The binder covers a largely helical surface of a MarR family winged helix-turn-helix transcriptional regulator from an uncultured Methanobrevibacter species, where aromatic and aliphatic side chains lie among charged ones. All structures here are computed, and each outcome comes from comparing predicted interfaces, not from measurement.

Target sequence: MKRAYDDLNPTDLTYLINIFYHQNCSQRDLADLLFVSESNVAQIIKRLERNEYITRTPDERNKSRKIINLTVKGKNTVFMIIKNMYEWEAEFFKDYSSEDVGKFKRMLYEYSQKTINSS

Starting nanobody, numbered sequentially along its chain: QVQLQESGGGLVQAGGSLRLSCAASGRSLFFISHGWFRQAPGKEREFVTAIQVIDGSTNYADSVKGRFTISRDNAKNTAYLQMNSLKPEDTAVYYCAGSRGIGSLGLALTLYWGQGTQVTVSS

This is the structural model for those sequences.
């Protein structure tokens, strides 16, 4: 566990969180969700699989299509990240309106995606 | 709820131009990304282009670079796709799409899709 976060960058976290929310997704599904090409997704998926956060299995209906799921390591990592973010978010935003929080979340996501796409 | 309405599709001769619009409406919705996908007959849906709402940066599929231009009017919550130098292989149903952040820090995404508008490019 001491290396759970050493091999994850901000792009990796975005992918893992979305794989968690969109169970049994394919690389095509992730590409659509993230508004990028499938080739861009493939590079990140290979790293996540190599680092044992995800597995890819053939789709039973279309064996040329691979379904992406979290490993036990991946699930535990995402659970810890989401829990820590939720607790931090609740404390940080306790004095802000829900509208302002929404605007901030949009800006934060776009900032992180711009950094990811630039790397 | 969230509604995306495309307009501007139609039939055009090769080499011609079309301008698509996608108006987004709905209570309490702010997109992070706003863009276009297309699906030709017998093919899977493919990414065309997107614009990031906050900083205006754009991303294009290689097949449309230099011919298509995305823009957005933030006040109207509307994206526009200018399609120039159209080719028969651009024939497809064009779907407007938007993504919104959900969950903690908005890092989980959900997609919203329009109904689609037909673009037909004849020889």
């Amino acid at each position: 566990m001491k290396r759970a976060y050493d091999d994850l960058n901000p792009t990796d976290l975005t992918y893992l969180i979305n794989i968690f929310y969109h169970q049994n997704c394919s690389q095509r599904d992730l590409a659509d969700l993230l508004f990028v090409s499938e080739s861009n997704v493939a590079q990140i998926i290979k790293r996540l699989e190599r680092n044992e956060y995800i597995t890819r299995t053939p789709d039973e209906r279309n064996k040329s299509r691979k379904i992406i799921n979290l490993t036990v390591k991946g699930k535990n990592t995402v659970f810890m990240i989401i829990k820590n973010m939720y607790e931090w978010e609740a404390e940080f935003f306790k004095d802000y309106s829900s509208e302002d929080v929404g605007k901030f979340k949009r800006m934060l996501y776009e900032y992180s995606q711009k950094t990811i796409n630039s790397s | 709820q969230v509604q995306l309405q495309e307009s501007g599709g139609g039939l055009v001769q090769a080499g011609g131009s079309l301008r698509l619009s996608c108006a987004a409406s709905g209570r309490s919705l702010f997109f992070i990304s706003h863009g276009w996908f297309r699906q030709a007959p017998g093919k899977e849906r493919e990414f065309v282009t997107a614009i990031q709402v906050i900083d205006g940066s754009t991303n294009y599929a290689d097949s449309v670079k230099g011919r298509f231009t995305i823009s957005r009017d933030n006040a109207k919550n509307t994206a526009y796709l200018q399609m120039n130098s159209l080719k028969p292989e651009d024939t497809a149903v064009y779907y407007c799409a938007g993504s919104r952040g959900i969950g903690s820090l908005g890092l989980a995404l959900t997609l919203y899709w329009g109904q689609g508008t037909q673009v037909t490019v004849s020889s």

At the start, framework and CDR side chains surround the target's loop residue Phe35. Framework Glu44 and Arg45 form salt bridges with target Arg28 and Asp32, while CDR3 leucines reach target Ile17, Leu33 and Met85. All mutations are in the binder.

Trial 1 combines Ser33→Asp in CDR1 with Ile54→Leu and Asp55→Asn in CDR2, and is predicted to impair binding. Only Ser33 had a steady contact, against target Phe35. A carboxylate may sit poorly beside that ring, but the variant cannot be docked reliably, so the cause is uncertain.

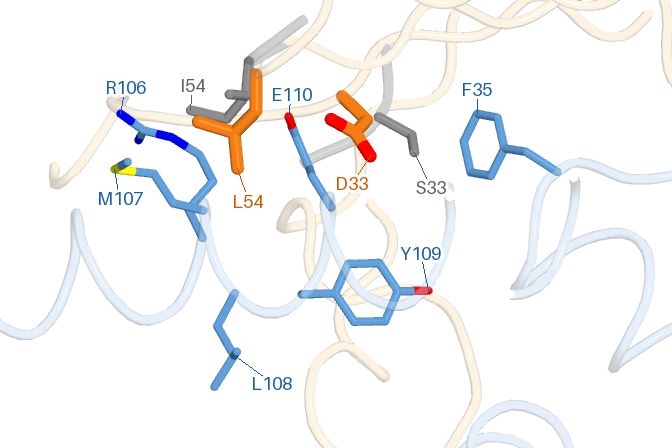
Ile54→Leu and Ser33→Asp on the earlier pose near target Phe35 and Tyr109, with old side chains gray, new ones orange and target residues blue. The close-ups each come from a single predicted structure, whose polar contacts are dashed; the text counts only contacts that most of the models share.

In trial 2, Phe31→Tyr in CDR1 and Gly103→Ser in CDR3 weaken the modelled interaction. Neither original residue touched the target consistently and no dependable pose emerges, so contacts offer no explanation.

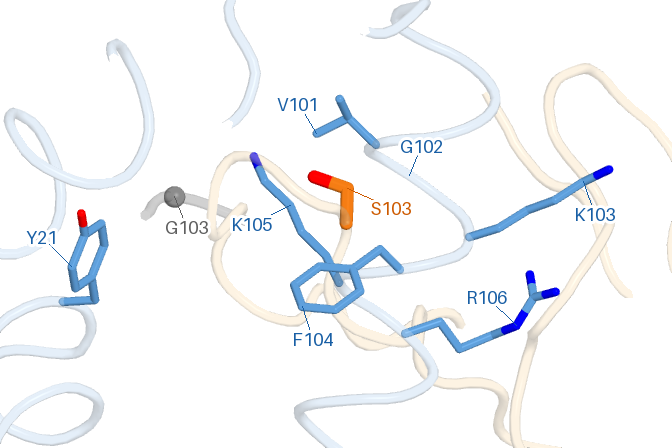
Gly103→Ser on the earlier pose, near target Tyr21 and Lys105.

Trial 3 makes Ala97→Phe, Ala108→Ile and Leu109→Ile in CDR3, and the modelled interface deteriorates. Ala97 lay against target Phe35, while the other two grazed target Asn18 and His22. Added bulk may crowd these sites, though the variant's placement is too uncertain to tell.

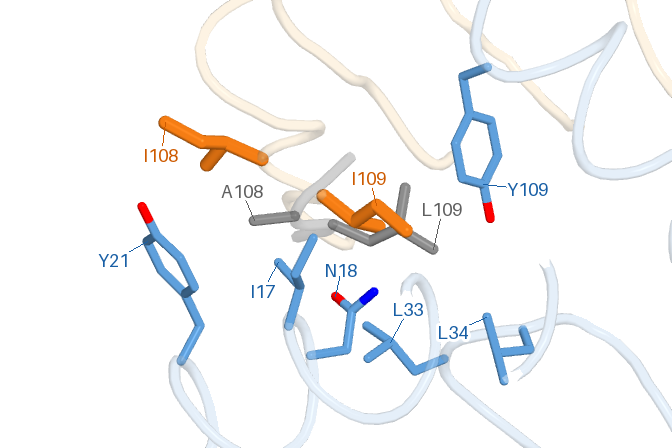
Leu109→Ile and Ala108→Ile on the earlier pose, near target Asn18 and Tyr21.

Trial 4, Ser99→Gln in CDR3, is predicted to improve binding. Glutamine keeps serine's contact with target Phe35 and adds a hydrogen bond to the backbone of target Leu33, probably thanks to its longer reach. The pose shifts and binder Ser33 slips back from the ring. This variant becomes the running best.

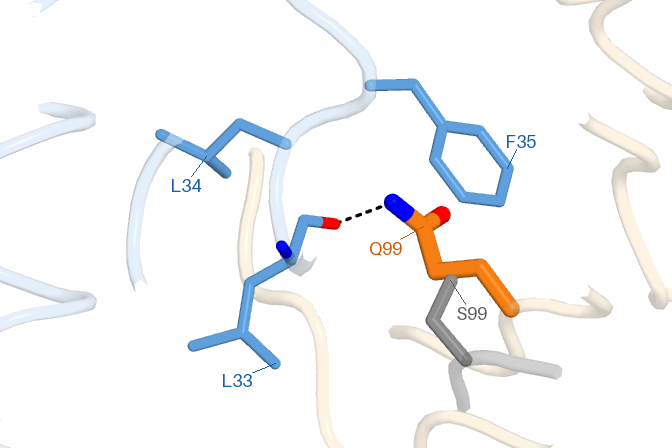
Ser99→Gln beside target Leu33, Leu34 and Phe35.

Ser33→Thr in CDR1, trial 5, is computed to be unfavorable. The serine only brushed target Phe35, and with no trustworthy pose for threonine, the cost of its extra methyl goes unexplained.

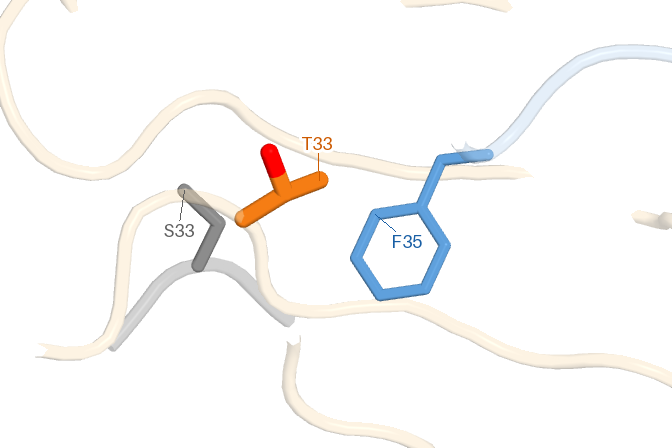
Ser33→Thr on the earlier pose, beside target Phe35.

With Leu109→Ser in CDR3, trial 6, the modelled interaction gets weaker. Leucine rested on target Tyr21, and a small polar residue plausibly cannot replace that nonpolar surface. The variant has no reliable placement.

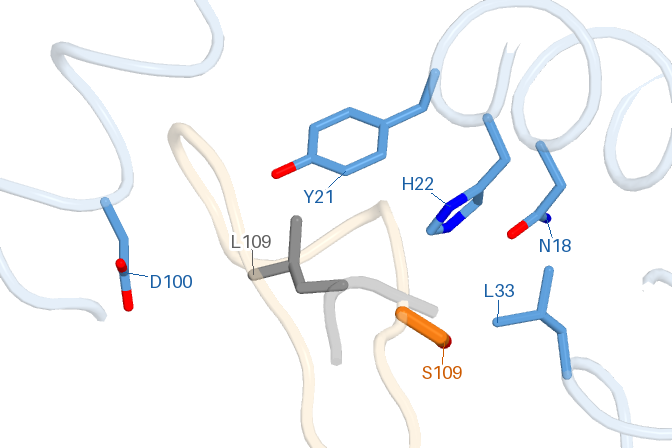
Leu109→Ser on the earlier pose, near target Tyr21, His22 and Leu33.

Trial 7 pairs Phe30→Asn in CDR1 with Ser104→Pro in CDR3, and the modelled interface improves greatly. Position 30, previously without a steady partner, hydrogen-bonds to target Arg106. Where serine skimmed target Met85, proline nestles against target Tyr21, Ile82, Met85 and Tyr86. Its ring suits this hydrophobic patch and may stiffen the loop, but the pose also shifts and neither mutation can be credited alone. Both join the running best.

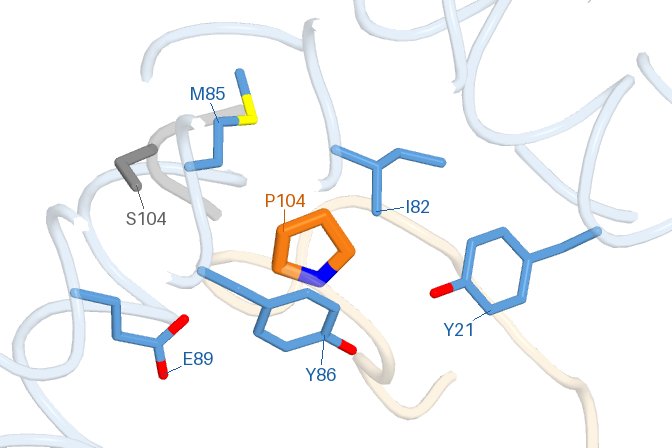
Ser104→Pro among target Tyr21, Ile82, Met85 and Tyr86, with the old binder laid onto the new pose.

In trial 8, Ile32→Tyr and Ser33→Arg in CDR1, with Gly106→Asp in CDR3, strengthen the modelled interaction. Tyrosine retains isoleucine's contact with target Tyr109 and extends to target Arg106. Arginine still lies on target Phe35 but also hydrogen-bonds to target Tyr109 and Gln113. Aspartate, like glycine, hardly meets target Lys105, which suggests that CDR1 supplies the gain. All three are carried forward.

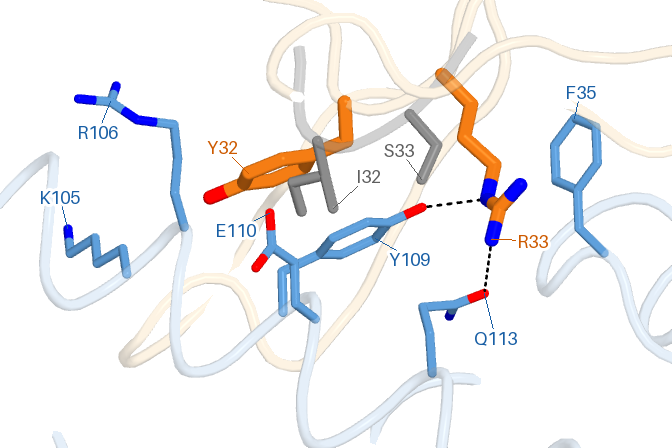
Ser33→Arg and Ile32→Tyr near target Phe35, Arg106, Tyr109 and Gln113.

Trial 9 brings Ala50→Tyr in CDR2 and Leu107→Met and Leu109→Met in CDR3, leaving predicted binding essentially unchanged. Position 50 still meets target Phe35. The methionines preserve the leucines' packing and backbone hydrogen bonds, adding target Leu13 and Leu34 respectively. Flexible hydrophobic replacements seem tolerated, but the running best stands.

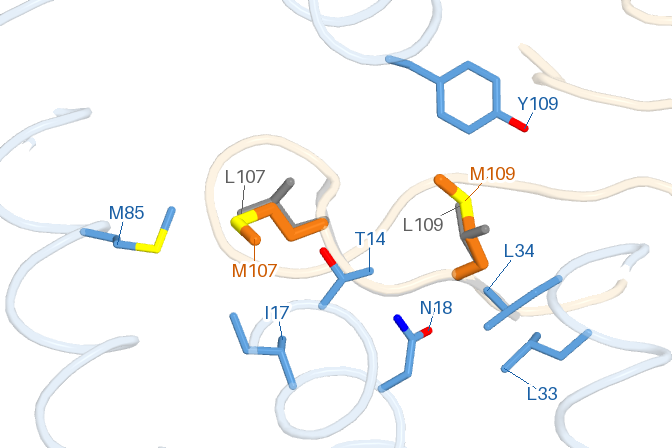
Leu109→Met and Leu107→Met near target Ile17, Asn18, Leu33 and Met85.

Trial 10 introduces Tyr32→Leu in CDR1, Gln52→Ala in CDR2 and Pro104→Asp in CDR3, and is computed to be strongly unfavorable. Leucine keeps tyrosine's partners and alanine settles against target Glu110, but aspartate loses proline's hold on target Ile82, Met85 and Tyr86. A charge facing that hydrophobic patch is the likeliest cause, although binder Arg33 also loses its hydrogen bonds.

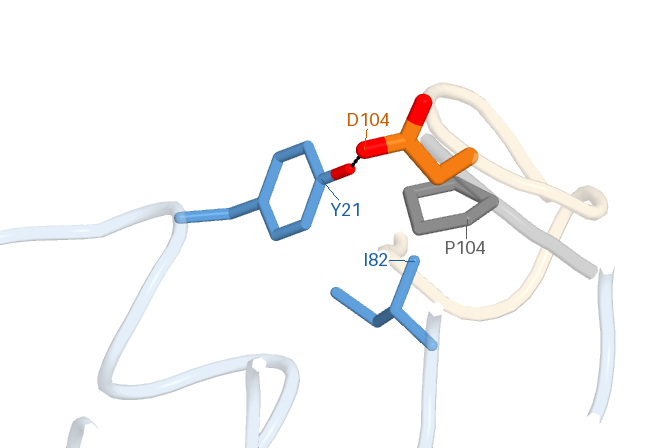
Pro104→Asp near target Tyr21 and Ile82, with the old binder laid onto the new pose.

The CDR3 mutations Ala108→Phe and Leu111→Val of trial 11 are predicted to impair binding. Phenylalanine trades alanine's contact with target Asn18 for target Ile82, which binder Pro104 relinquishes. Valine keeps target Leu33 and Phe35 but falls short of Asp32. Either could contribute.

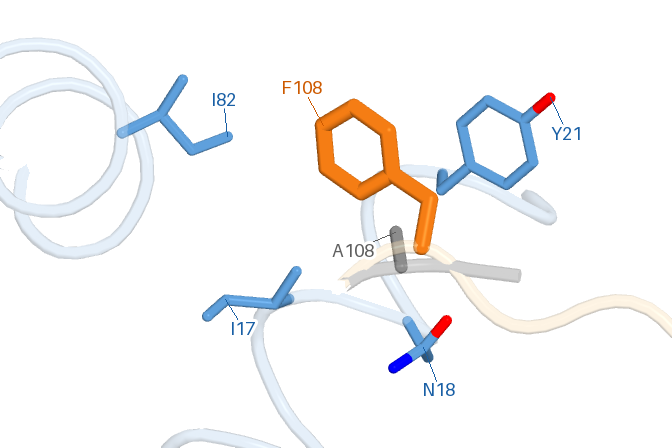
Ala108→Phe among target Ile17, Asn18, Tyr21 and Ile82.

In trial 12, Tyr32→Leu in CDR1 accompanies Gln99→Ser and Asp106→Ala in CDR3, and the modelled interface deteriorates sharply. The pose shifts, and positions 32 and 106 end up without steady partners. Serine forfeits glutamine's hydrogen bonds to target Tyr109 and the target Leu33 backbone, consistent with trial 4, though the blame may be shared.

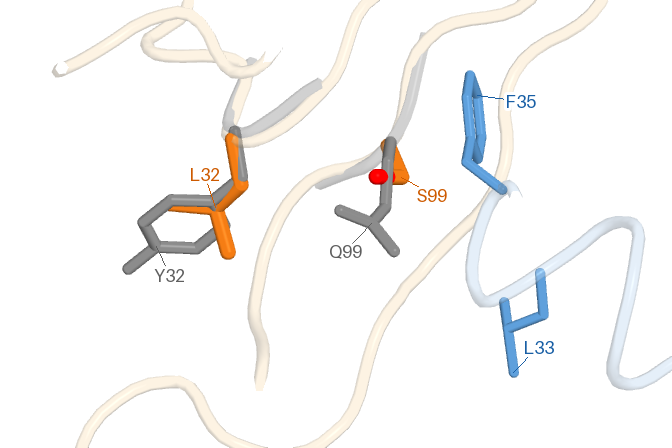
Gln99→Ser and Tyr32→Leu with target Leu33 and Phe35, the old binder laid onto the new pose.

Gln52→Asn in CDR2 and Ile102→Phe in CDR3, trial 13, make no appreciable difference to predicted binding. Asparagine hydrogen-bonds to target Glu110, which glutamine only grazed, and phenylalanine takes isoleucine's place on target Tyr21. New salt bridges appear, perhaps offset by the loss of binder Arg33's hydrogen bonds to target Tyr109 and Gln113 and binder Arg45's salt bridge. Neither mutation is kept.

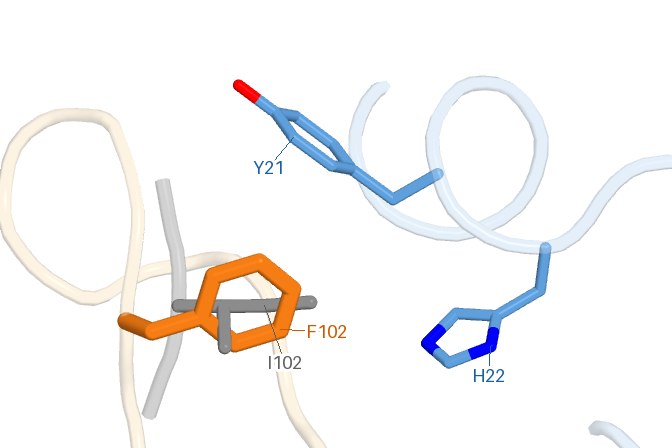
Ile102→Phe beside target Tyr21 and His22.

Trial 14 is Ala108→Phe alone, in CDR3, and the modelled interaction gets much weaker. Again the ring leaves target Asn18 and takes target Ile82 from binder Pro104, suggesting too little room for it. The contacts do not explain why the penalty exceeds that of trial 11.

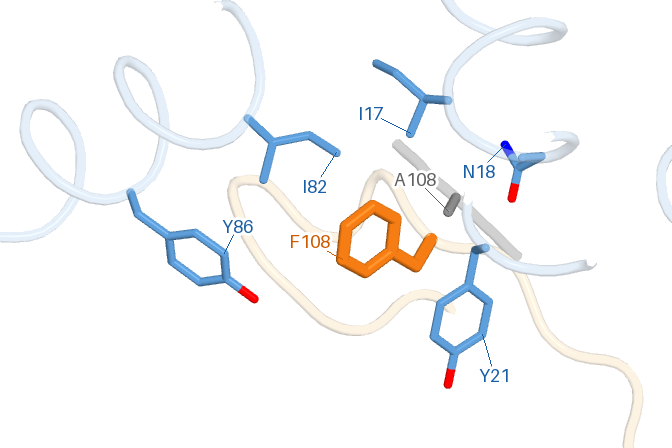
Ala108→Phe near target Ile17, Tyr21, Ile82 and Tyr86.

Trial 15 couples Ile102→Phe with Pro104→Asp in CDR3 and is predicted to impair binding severely. The original pair covered target Tyr21, Ile82, Met85 and Tyr86, whereas the variant finds no credible pose. Since Phe102 was tolerated in trial 13, suspicion falls on the aspartate.

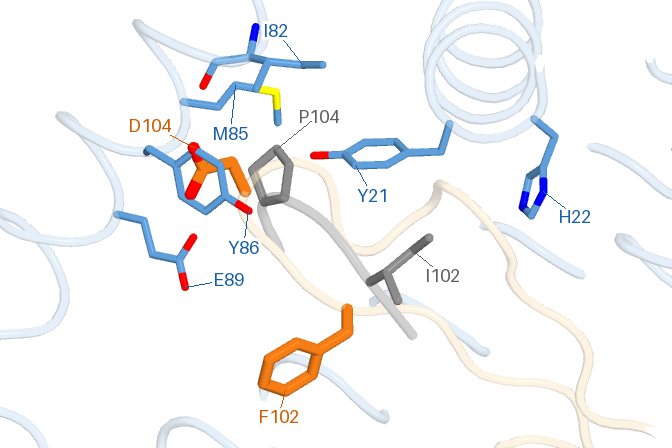
Pro104→Asp and Ile102→Phe on the earlier pose, near target Tyr21, Met85 and Tyr86.

In trial 16, Tyr32→Leu in CDR1 and Leu107→Phe in CDR3 are computed to be unfavorable. Both keep their packing partners, but position 107 loses its backbone hydrogen bond to target Asn18, and binder Ala108 also parts from that residue. A rigid ring may displace the loop where methionine did not, though Leu32 could contribute.

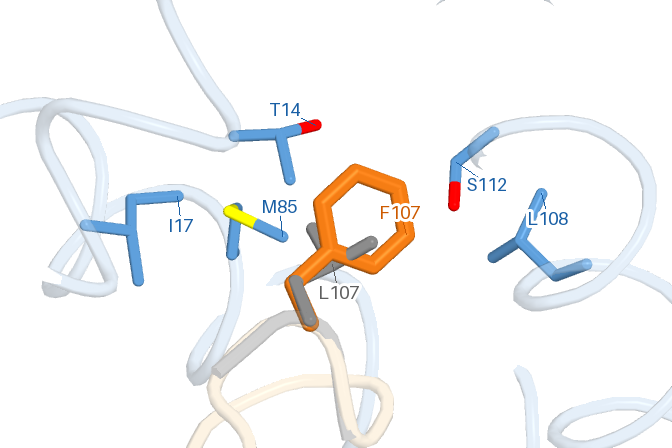
Leu107→Phe near target Thr14, Ile17 and Met85.

With trial 17, Ala108→Thr in CDR3, the modelled interface deteriorates markedly. Alanine fitted against target Ile17, Asn18 and Tyr21, while threonine retains only Tyr21. Even a modest branched side chain appears too large here.

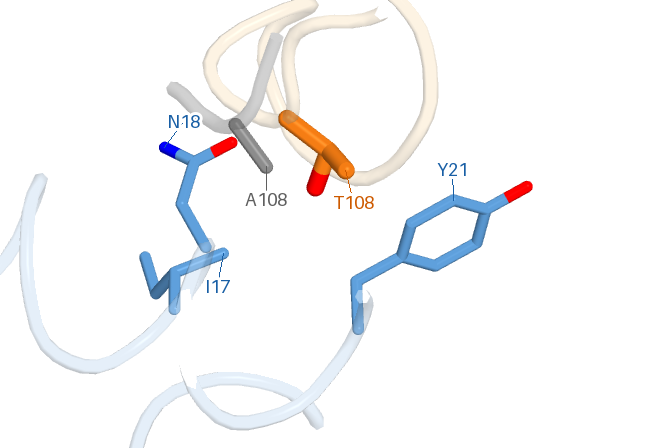
Ala108→Thr beside target Ile17, Asn18 and Tyr21.

Trial 18, Leu111→Val in CDR3, weakens the modelled interaction. Leucine spanned target Asp32, Leu33 and Phe35, but valine reaches only Leu33, and binder Arg45 loses its backbone hydrogen bond to target Arg28. The extra length seems to matter.

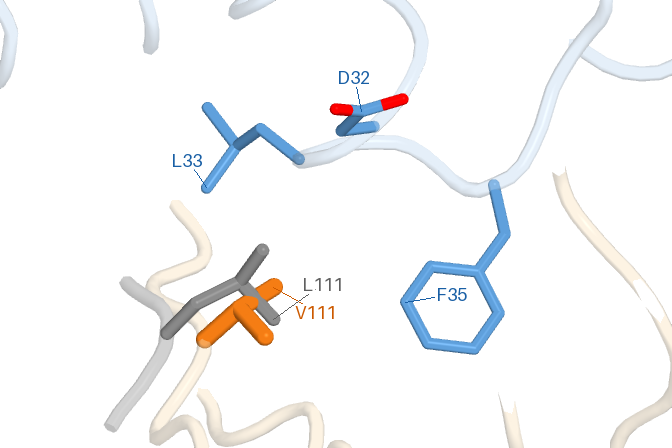
Leu111→Val beside target Asp32, Leu33 and Phe35.

The best design overall comes from trial 8 and carries Phe30→Asn, Ile32→Tyr, Ser33→Arg, Ser99→Gln, Ser104→Pro and Gly106→Asp. Its interface is confidently modelled, and it is predicted to bind far better than the start.

Final sequence: QVQLQESGGGLVQAGGSLRLSCAASGRSLNFYRHGWFRQAPGKEREFVTAIQVIDGSTNYADSVKGRFTISRDNAKNTAYLQMNSLKPEDTAVYYCAGQRGIGPLDLALTLYWGQGTQVTVSS

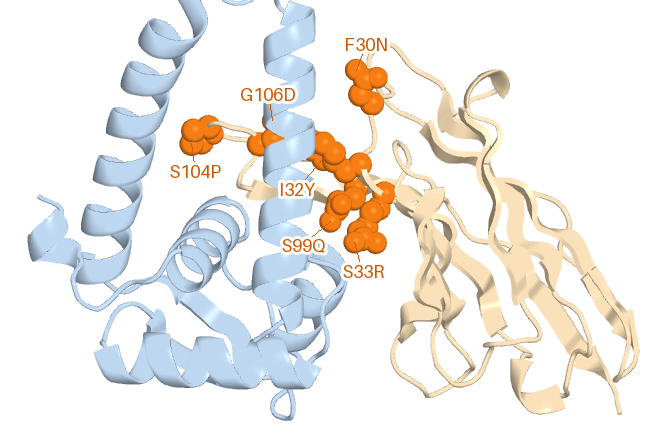
The final complex, with the target pale blue, the binder pale orange and side chains that differ from the start as orange spheres.

Against this target, the predictions favor enclosing its Phe35 with binder Phe37, Phe47, Ala50 and a full-length Leu111, flanked by salt bridges from binder Glu44 and Arg45 to target Arg28 and Asp32. They favor long polar side chains at binder positions 33 and 99, arginine and glutamine, which rest on that ring while hydrogen-bonding to target Tyr109, Gln113 and the Leu33 backbone. Binder Tyr32 adds packing on target Arg106 and Tyr109.

Across target Ile17, Tyr21, Ile82, Met85 and Tyr86, the predictions favor a close-fitting hydrophobic CDR3, with proline at 104, leucine at 105 and alanine at 108. Leucine or methionine suits binder positions 107 and 109, whose backbones bond to target Asn18 and, for 109, His22. They disfavor enlarging binder position 108, shortening 99 or 111, placing serine at 109 and, on the evidence of combined mutations, a negative charge at 104.